Engineer: The target is transcription elongation factor GreA from Buchnera aphidicola subsp. Acyrthosiphon pisum.

Target sequence: MINLIPMTVRGAEKLRRELKKLKSINRPRIIAAIAEAREHGDLKENAEYHSAREEQSFCEGRIKEIELKLSNSQIIDVTKISNNGRVIFGSTVSILNIKNNEKFTYRIVGDDESDFKKNLISINSPIARGLIGKEINDVVIICTPGGDVEYKILKINYI

Starting minibinder: GMSKEEVLEEAKRIAKKILKKYDDGEISKEKALEKAHNEIYQLFQENGLIEAAALFYSYGLELEEKAPKLNAEELVEEFDKLIEDIISEV

The two are predicted to dock like this:
């Protein structure tokens, strides 16, 4: 049985845009580059041909990967869910480190969508797992490499 | 499709059946939770209860955090409460 993996609407749209670009722009360009390189003679010593074939392999591999991700994922639109005041997949959560008063805002996303630099944390991360199901003003303890950290939930948005 | 009430009863039946297999030693707690979670999620989706499916996914993860401290009977009770709360909200 294949488990369905959660994905945000934004995550799915991003993958669909990349897939469209790969199929409509990259793939045709690479096919043309292979054909042109073959017209230039000896394929054994044709660096253009070998480079284009390598690019083709990467492009086709990425297309298959994206198609599998979209096929195996459940797209969850948090904006369609009535905000009951709890942290759920796809929600945006503002938290306060109680010890040093640092504030962070993260969106909880699927594994394939995580990007710490953009404040997108995986649903499976220790921080997200500690936050799931909690309410505003709850205090959670998260185990990090630097030790246990206490966070207070300040705000929860379904955006 | 099934009515909301029929989905509620079927989801409870699924959870009870799977967790009895864990209680009987046929499958591990981890496998039982995974199976119950996936089957009930699919049940909600197949019956057009998309908001319920999404809530169940998230609250099921919270339940997994509690699960090490709970026996089979307590897990069934937690699933029943969760399913009832979700169905009443949608």
């Amino acid at each position: 049985m294949i488990n369905l993996i959660p994905m945000t609407v934004r995550g799915a749209e991003k993958l669909r845009r990349e897939l469209k670009k790969l199929k409509s722009i990259n793939r045709p360009r690479i096919i043309a580059a292979i054909a042109e390189a073959r017209e230039h003679g000896d394929l054994k010593e044709n660096a253009e041909y070998h480079s284009a074939r390598e690019e083709q392999s990467f492009c086709e591999g990425r297309i298959k990967e994206i198609e599998l991700k979209l096929s195996n994922s459940q797209i969850i639109d948090v904006t369609k869910i009535s905000n009951n005041g709890r942290v759920i997949f796809g929600s945006t959560v503002s938290i306060l480190n109680i010890k040093n008063n640092e504030k962070f805002t993260y969106r909880i996303v699927g594994d394939d969508e995580s990007d710490f630099k953009k404040n997108l944390i995986s649903i499976n991360s220790p921080i997200a797992r500690g936050l799931i199901g909690k309410e505003i003003n709850d205090v959670v303890i998260i185990c990090t490499p630097g030790g246990d950290v206490e966070y207070k939930i300040l705000k929860i948005n379904y955006i | 499709g099934m009515s909301k009430e029929e989905v509620l009863e079927e989801a409870k039946r699924i959870a009870k059946k799977i967790l009895k297999k864990y209680d009987d030693g046929e499958i591990s707690k981890e496998k039982a939770l995974e199976k119950a979670h996936n089957e009930i999620y699919q049940l909600f989706q197949e019956n057009g209860l998309i908001e319920a499916a999404a809530l169940f996914y998230s609250y099921g993860l919270e339940l997994e955090e509690k699960a090490p401290k709970l026996n089979a009977e307590e897990l069934v009770e937690e699933f029943d409460k969760l399913i009832e709360d979700i169905i009443s909200e949608v």

Analyst: Every structure and effect on binding described here is computed, not measured.

Engineer: Binder Y57, on helix 3, rests against target P6 and F89. What does Y57L do?

Analyst: Predicted affinity is far lower, and the model cannot place the binder reliably. In this sequence, leucine may be too small to replace the support that the ring provides.

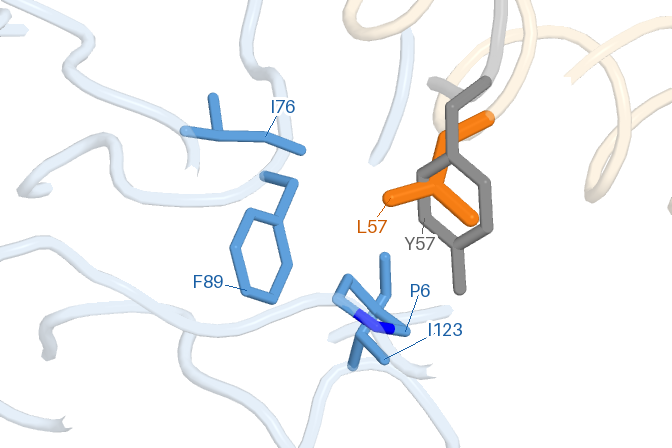
Y57L near target P6, I76, F89 and I123, with the old side chain gray, the new one orange and target residues blue. In every panel, a dashed line is a polar contact in that particular model; the discussion ignores those that don't recur across predictions.

Engineer: Binder S58 touches target I88 and hydrogen-bonds to the backbone of target F89. What about S58Y?

Analyst: The calculation strongly disfavors it and finds no dependable pose. A bulky ring probably cannot fit where serine approaches the target backbone so closely.

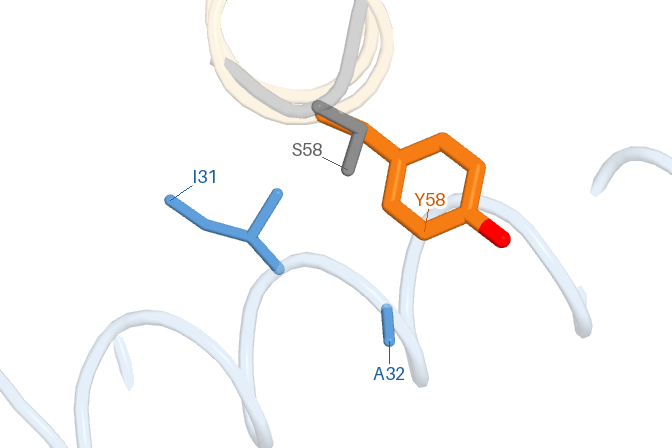
S58Y, with the old binder overlaid on the new pose and target I31 and A32 drawn.

Engineer: And Q42E with Y59F? Binder Q42 has no stable partner, while Y59 hydrogen-bonds to target N84 and lies against target R86 and I88.

Analyst: Predicted affinity is about the same. E42 makes no lasting contact, and F59 touches target R86, I88 and G133 without the hydrogen bond, suggesting that the hydroxyl adds little. The starting design remains the running best.

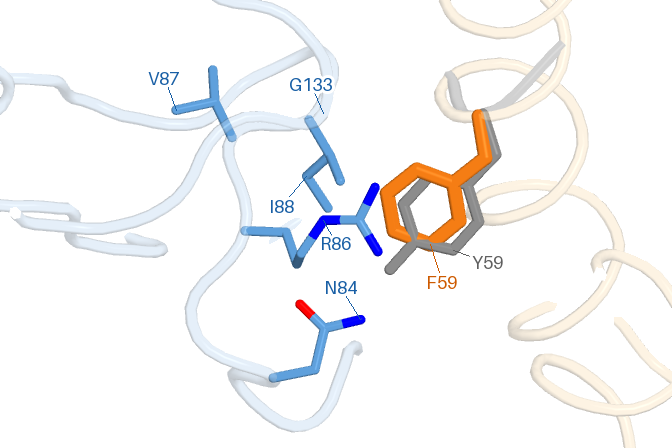
Y59F beside target N84, R86, I88 and G133.

Engineer: Suppose that tyrosine changes through Y59L instead, together with E89Q. Binder E89, on helix 4, only grazes target N84.

Analyst: This mutant is more likely to bind, by the model, and becomes the running best. L59 keeps only the contact with target R86, while Q89 hydrogen-bonds to target N84. The amide may take over the tyrosine's polar role, but neither mutation is assessed alone.

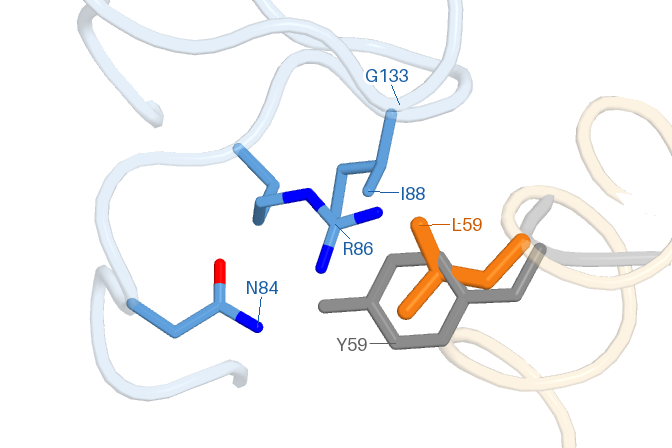
Y59L beside target N84, R86, I88 and G133.

Engineer: Binder Y57 now contacts target I2, P6 and I123. How does Y57L fare here?

Analyst: Predicted affinity is again far lower, with no trustworthy pose. This design also seems to depend on the tyrosine to seat helix 3.

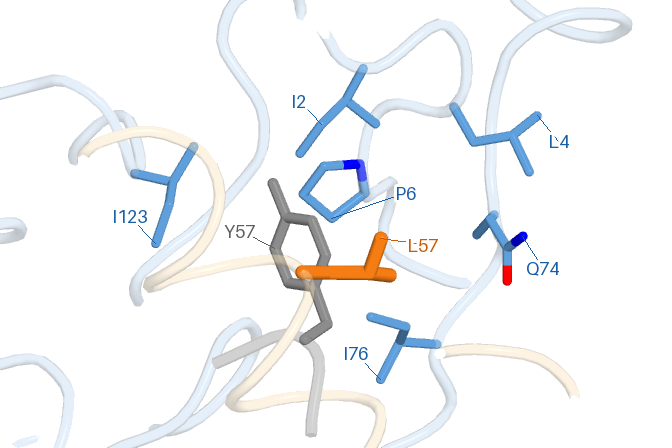
Y57L among target I2, L4, P6, I76 and I123.

Engineer: On helix 2, binder E34 touches target M1. What if E34K reverses its charge?

Analyst: The calculation is essentially indifferent. K34 just brushes target L4, and neighboring binder residues gain contacts with the target's N-terminus while helix 3 loses some elsewhere. Charge here appears to matter little.

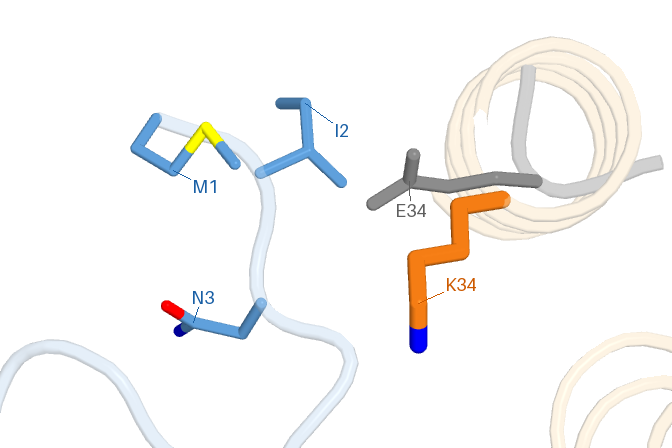
E34K near target M1, I2 and N3.

Engineer: What about L55Y with E62H? Binder L55 sits against target I81 and I88. Binder E62 forms salt bridges with target R86 and K134 and touches I132 and G133.

Analyst: Predicted affinity hardly moves, so neither is kept. Y55 retains the leucine's contacts and hydrogen-bonds to the backbone of target S82, a bond that binder E51 loses. H62 gives up the salt bridges but hydrogen-bonds to the backbone of target I132. Gains and losses may cancel.

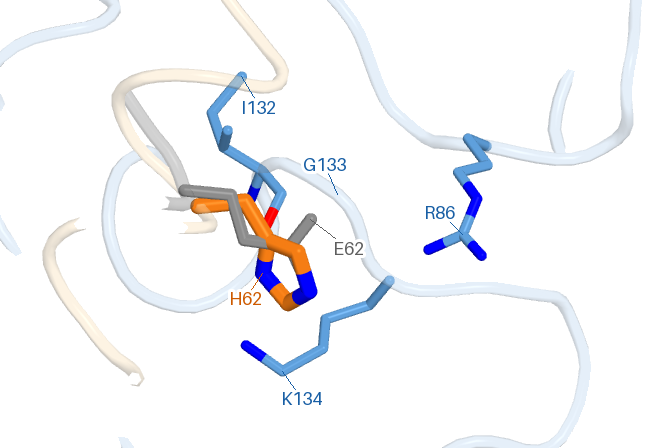
E62H beside target R86, I132, G133 and K134.

Engineer: How about Y57F with L59Y? Binder Y57 meets target I2, P6 and I123, and L59 meets target R86.

Analyst: The pair is strongly disfavored by the calculation. F57 touches target I2, P6, I76 and F89, and Y59 regains its bond to target N84, but binder E62 loses its packing against target I132 and G133. Removing the hydroxyl at 57, restoring the ring at 59, or both may change how helix 3 sits.

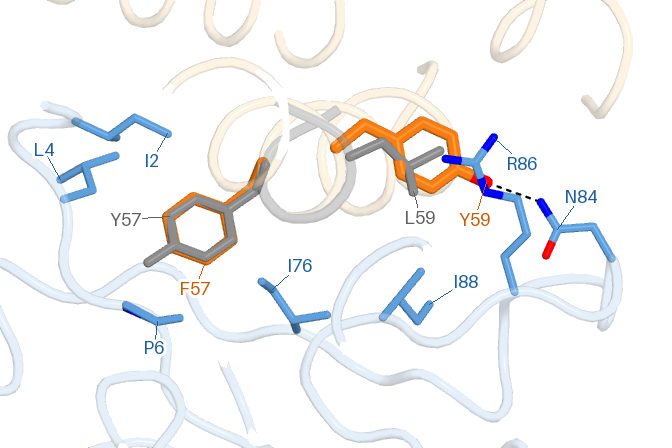
Y57F and L59Y with target I2, P6, I76, N84 and R86.

Engineer: Binder L61 leans on target I123 and R129. What happens with L61Q?

Analyst: Predicted affinity is lower. Q61 still touches target I123 and hydrogen-bonds to N124, but the binder shifts, losing contacts with target Q74 and the S82 backbone. A polar amide probably suits the isoleucine's surface less well than leucine does.

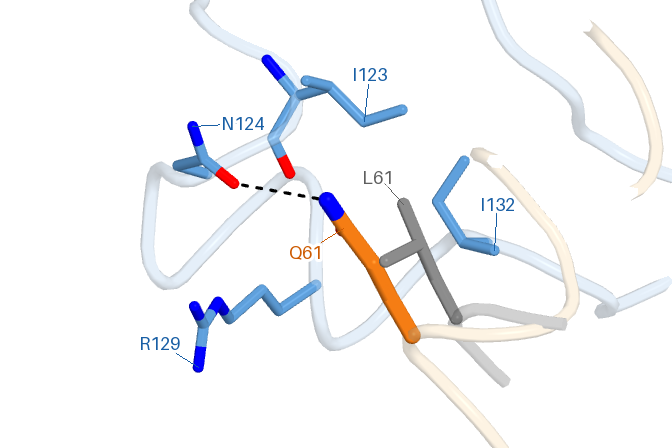
L61Q near target I123, N124, R129 and I132.

Engineer: Binder E34 and N38 touch target M1 and I2, respectively. What do E34Y and N38Q do together?

Analyst: The mutant is probably less likely to bind, by the model. Y34 only skims target M1 and I2, while Q38 hydrogen-bonds to the backbone of target I2 and touches L4. These contacts offer no clear explanation.

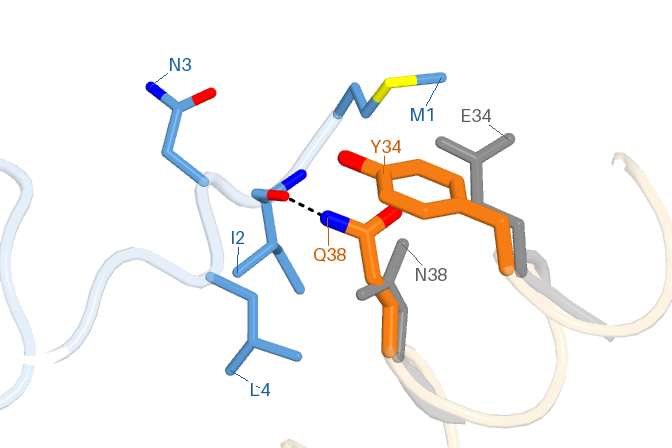
E34Y and N38Q alongside target M1, I2, N3 and L4.

Engineer: And H37F with N47L? Binder H37 contacts target I2, while N47 has no consistent partner.

Analyst: There is no real change in predicted affinity. F37 meets target M1, and L47 remains unengaged. More of the binder touches the target's N-terminus, perhaps offsetting the lost salt bridge between binder E62 and target R86.

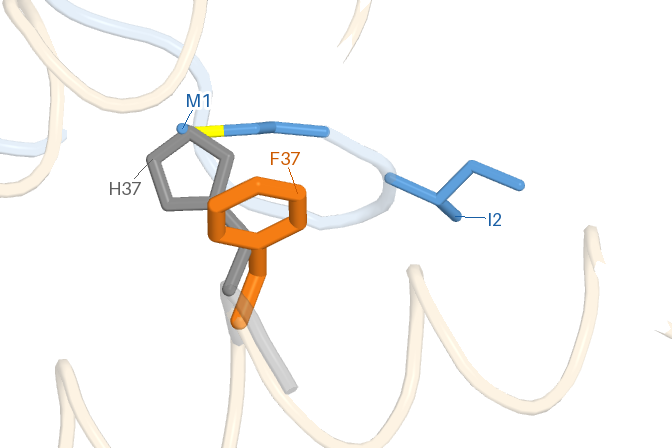
H37F near target M1 and I2.

Engineer: Binder E62 pairs with target R86 and K134, and binder Q89 hydrogen-bonds to target N84. What about E62K with Q89E?

Analyst: The model finds this about as likely to bind as the running best. K62 hydrogen-bonds to the backbone of target R129 but sits near the like charge of target K134. E89 keeps the bond to target N84 and adds a salt bridge with R86, which may compensate.

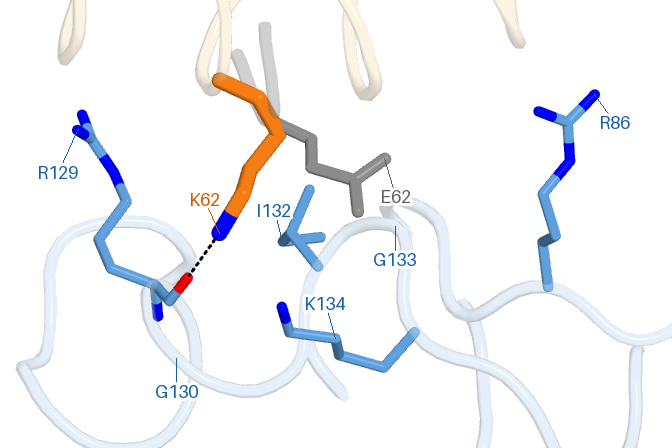
E62K among target R86, R129, I132 and K134.

Engineer: Binder E65, on helix 3, forms a salt bridge with target R129. What does E65W give?

Analyst: Higher predicted affinity, and this mutant becomes the running best. W65 lies against target R129 and I132. Its broad ring can cover both the arginine's long side chain and the isoleucine, which plausibly outweighs a salt bridge competing with water.

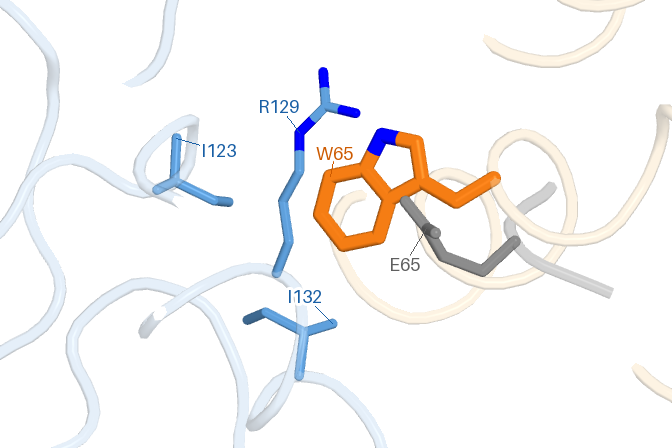
E65W beside target I123, R129 and I132.

Engineer: Binder Y41, on helix 2, rests against target L4 and Q74. How does Y41L compare?

Analyst: The calculation disfavors it. L41 reaches target Q74 but not L4, and binder E51 loses its contacts with target I81 and S82. The longer aromatic side chain may help orient the whole binder.

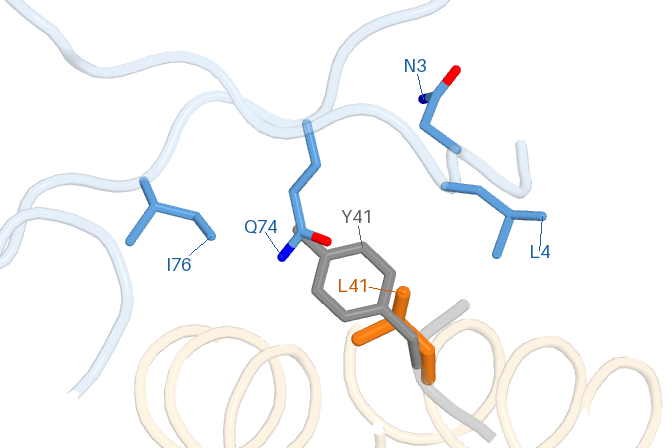
Y41L near target N3, L4, Q74 and I76.

Engineer: Binder E34 now hydrogen-bonds to target N3, and N38 touches target L4. What do E34Y and N38Q do in this setting?

Analyst: Predicted affinity is lower. Y34 makes only glancing contact with target L4, while Q38 touches target I2 and L4 and bonds to the I2 backbone. Losing the bond to target N3, and the contact between binder L55 and target I88, may contribute, but the mutations' effects cannot be separated.

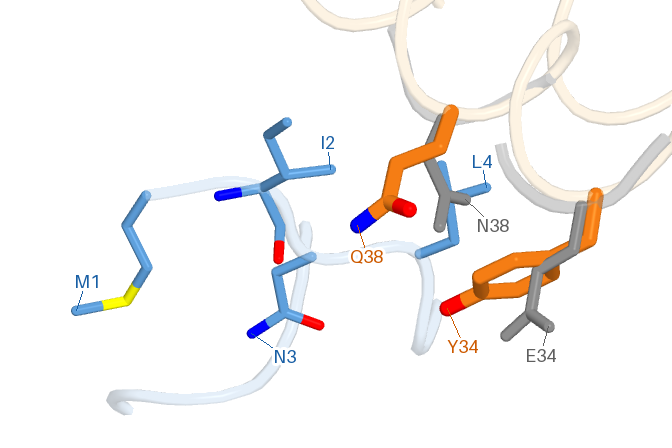
E34Y and N38Q with target M1, I2, N3 and L4.

Engineer: Binder E39 makes no persistent contact with the target. What about E39M?

Analyst: Predicted affinity stays about level, and the running best stands. M39 finds no partner either, so this position probably contributes little to the interface.

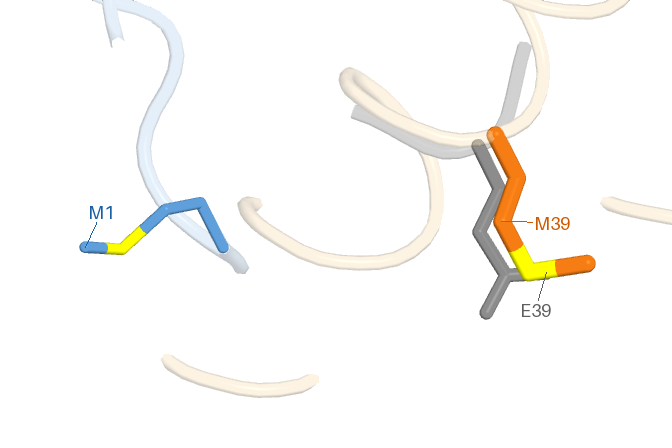
E39M shown with target M1.

Engineer: What about L55Y with Y57L? Binder L55 touches target I81 and I88, and Y57 now touches target L4, P6, I76, F89 and I123.

Analyst: The calculation slightly favors the pair, making this the running best. Y55 lies against target I81, N84 and I88, and hydrogen-bonds to the target's S82 and N84 backbone and its N84 and Y158 side chains. L57 contacts target P6, Q74 and I76. Support from Y55, and perhaps W65, may let the binder tolerate a leucine that was heavily disfavored before, though neither new mutation can take the credit alone.

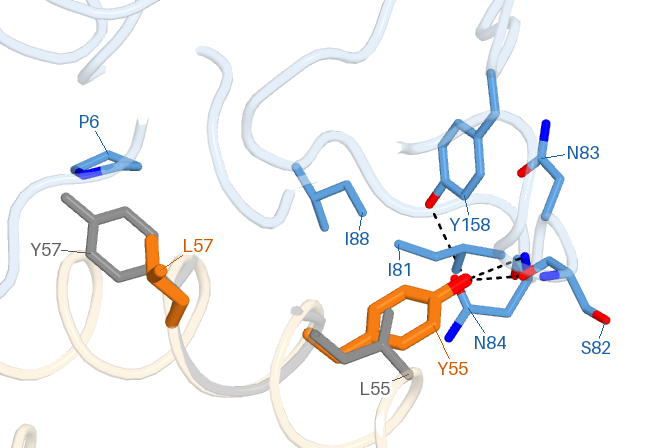
L55Y and Y57L with target P6, I81, S82, N84, I88 and Y158.

Engineer: Binder E51 touches target I81 and hydrogen-bonds to the backbone and side chain of target S82. Binder W65 covers target R129 and I132. What happens with E51I and W65E?

Analyst: The mutant is far less likely to bind, by the model, and no reliable pose emerges. Isoleucine cannot make the glutamate's hydrogen bonds, and W65E undoes an earlier gain, so both ends of the helix 3 contact may suffer.

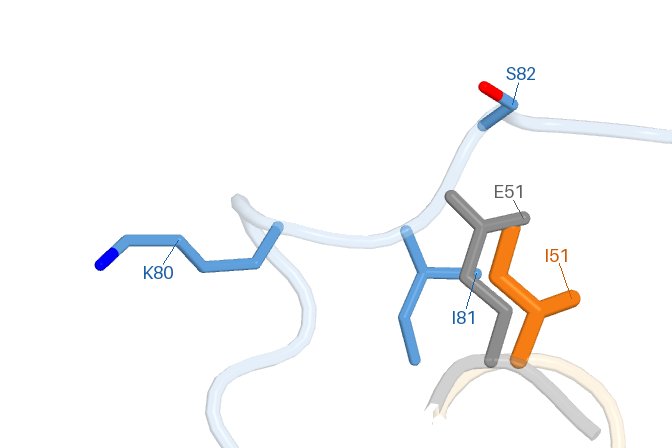
E51I near target K80, I81 and S82.

Engineer: And E34Y with E51W? Binder E34 only brushes target M1 and N3, while E51 has those same contacts with target I81 and S82.

Analyst: Predicted affinity is far lower. Y34 touches target I2, N3 and L4, and W51 spreads over target I81, N84, R86, I88 and Y158, hydrogen-bonding to N84 and Y158. However, the binder moves, and its H37 and Y41 leave target L4. The bulky rings may gain their contacts at the expense of the overall fit.

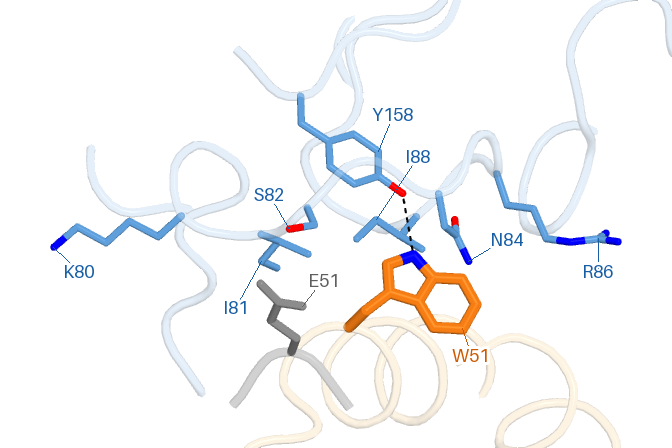
E51W among target I81, S82, N84, R86, I88 and Y158.

Engineer: Which design comes out best overall?

Analyst: The one carrying L55Y, Y57L, Y59L, E65W and E89Q. Its predicted affinity is far higher than the starting design's, and its interface is modelled with confidence.

Final sequence: GMSKEEVLEEAKRIAKKILKKYDDGEISKEKALEKAHNEIYQLFQENGLIEAAAYFLSLGLELEWKAPKLNAEELVEEFDKLIEDIISQV

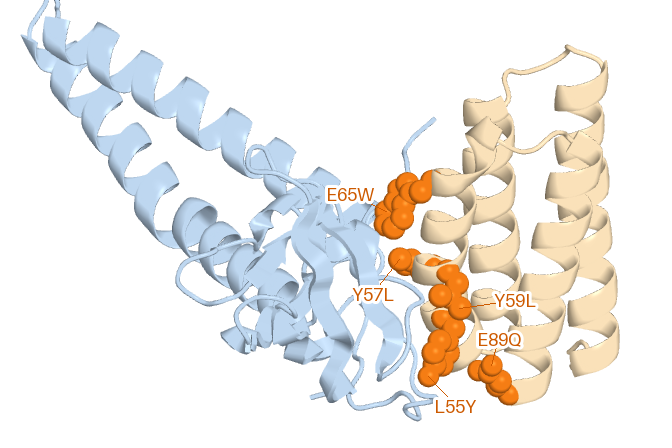
The final complex, with the target pale blue, the binder pale orange and side chains that differ from the start as orange spheres.

Engineer: What does this target want from a binder?

Analyst: The predictions favor a helix 3 that combines hydrophobic packing with well-placed hydrogen bonds. That means glutamate at 51 for target S82, a small serine at 58 for the target's F89 backbone, leucine at 61 against target I123, and tryptophan at 65 over target R129 and I132. Position 57, by target P6, favors tyrosine, with leucine tolerated only in the design that also has Y55 and W65. There, Y55 both packs and hydrogen-bonds along the target loop from I81 to I88.

Around that helix, the predictions favor tyrosine at 41 across target L4 and Q74, and binder L59 paired with Q89, whose amide reaches target N84. Binder E62 pairs with target K134, though mutants replacing it alongside another mutation come out about even.

The changes to avoid, by the model, are bulk at 58, a polar amide at 61 and a shorter side chain at 41. Every combination with a hydrophobic residue at 51 or tyrosine at 34 also appears disfavored, and extra contacts with the target's N-terminus bring no dependable predicted gain.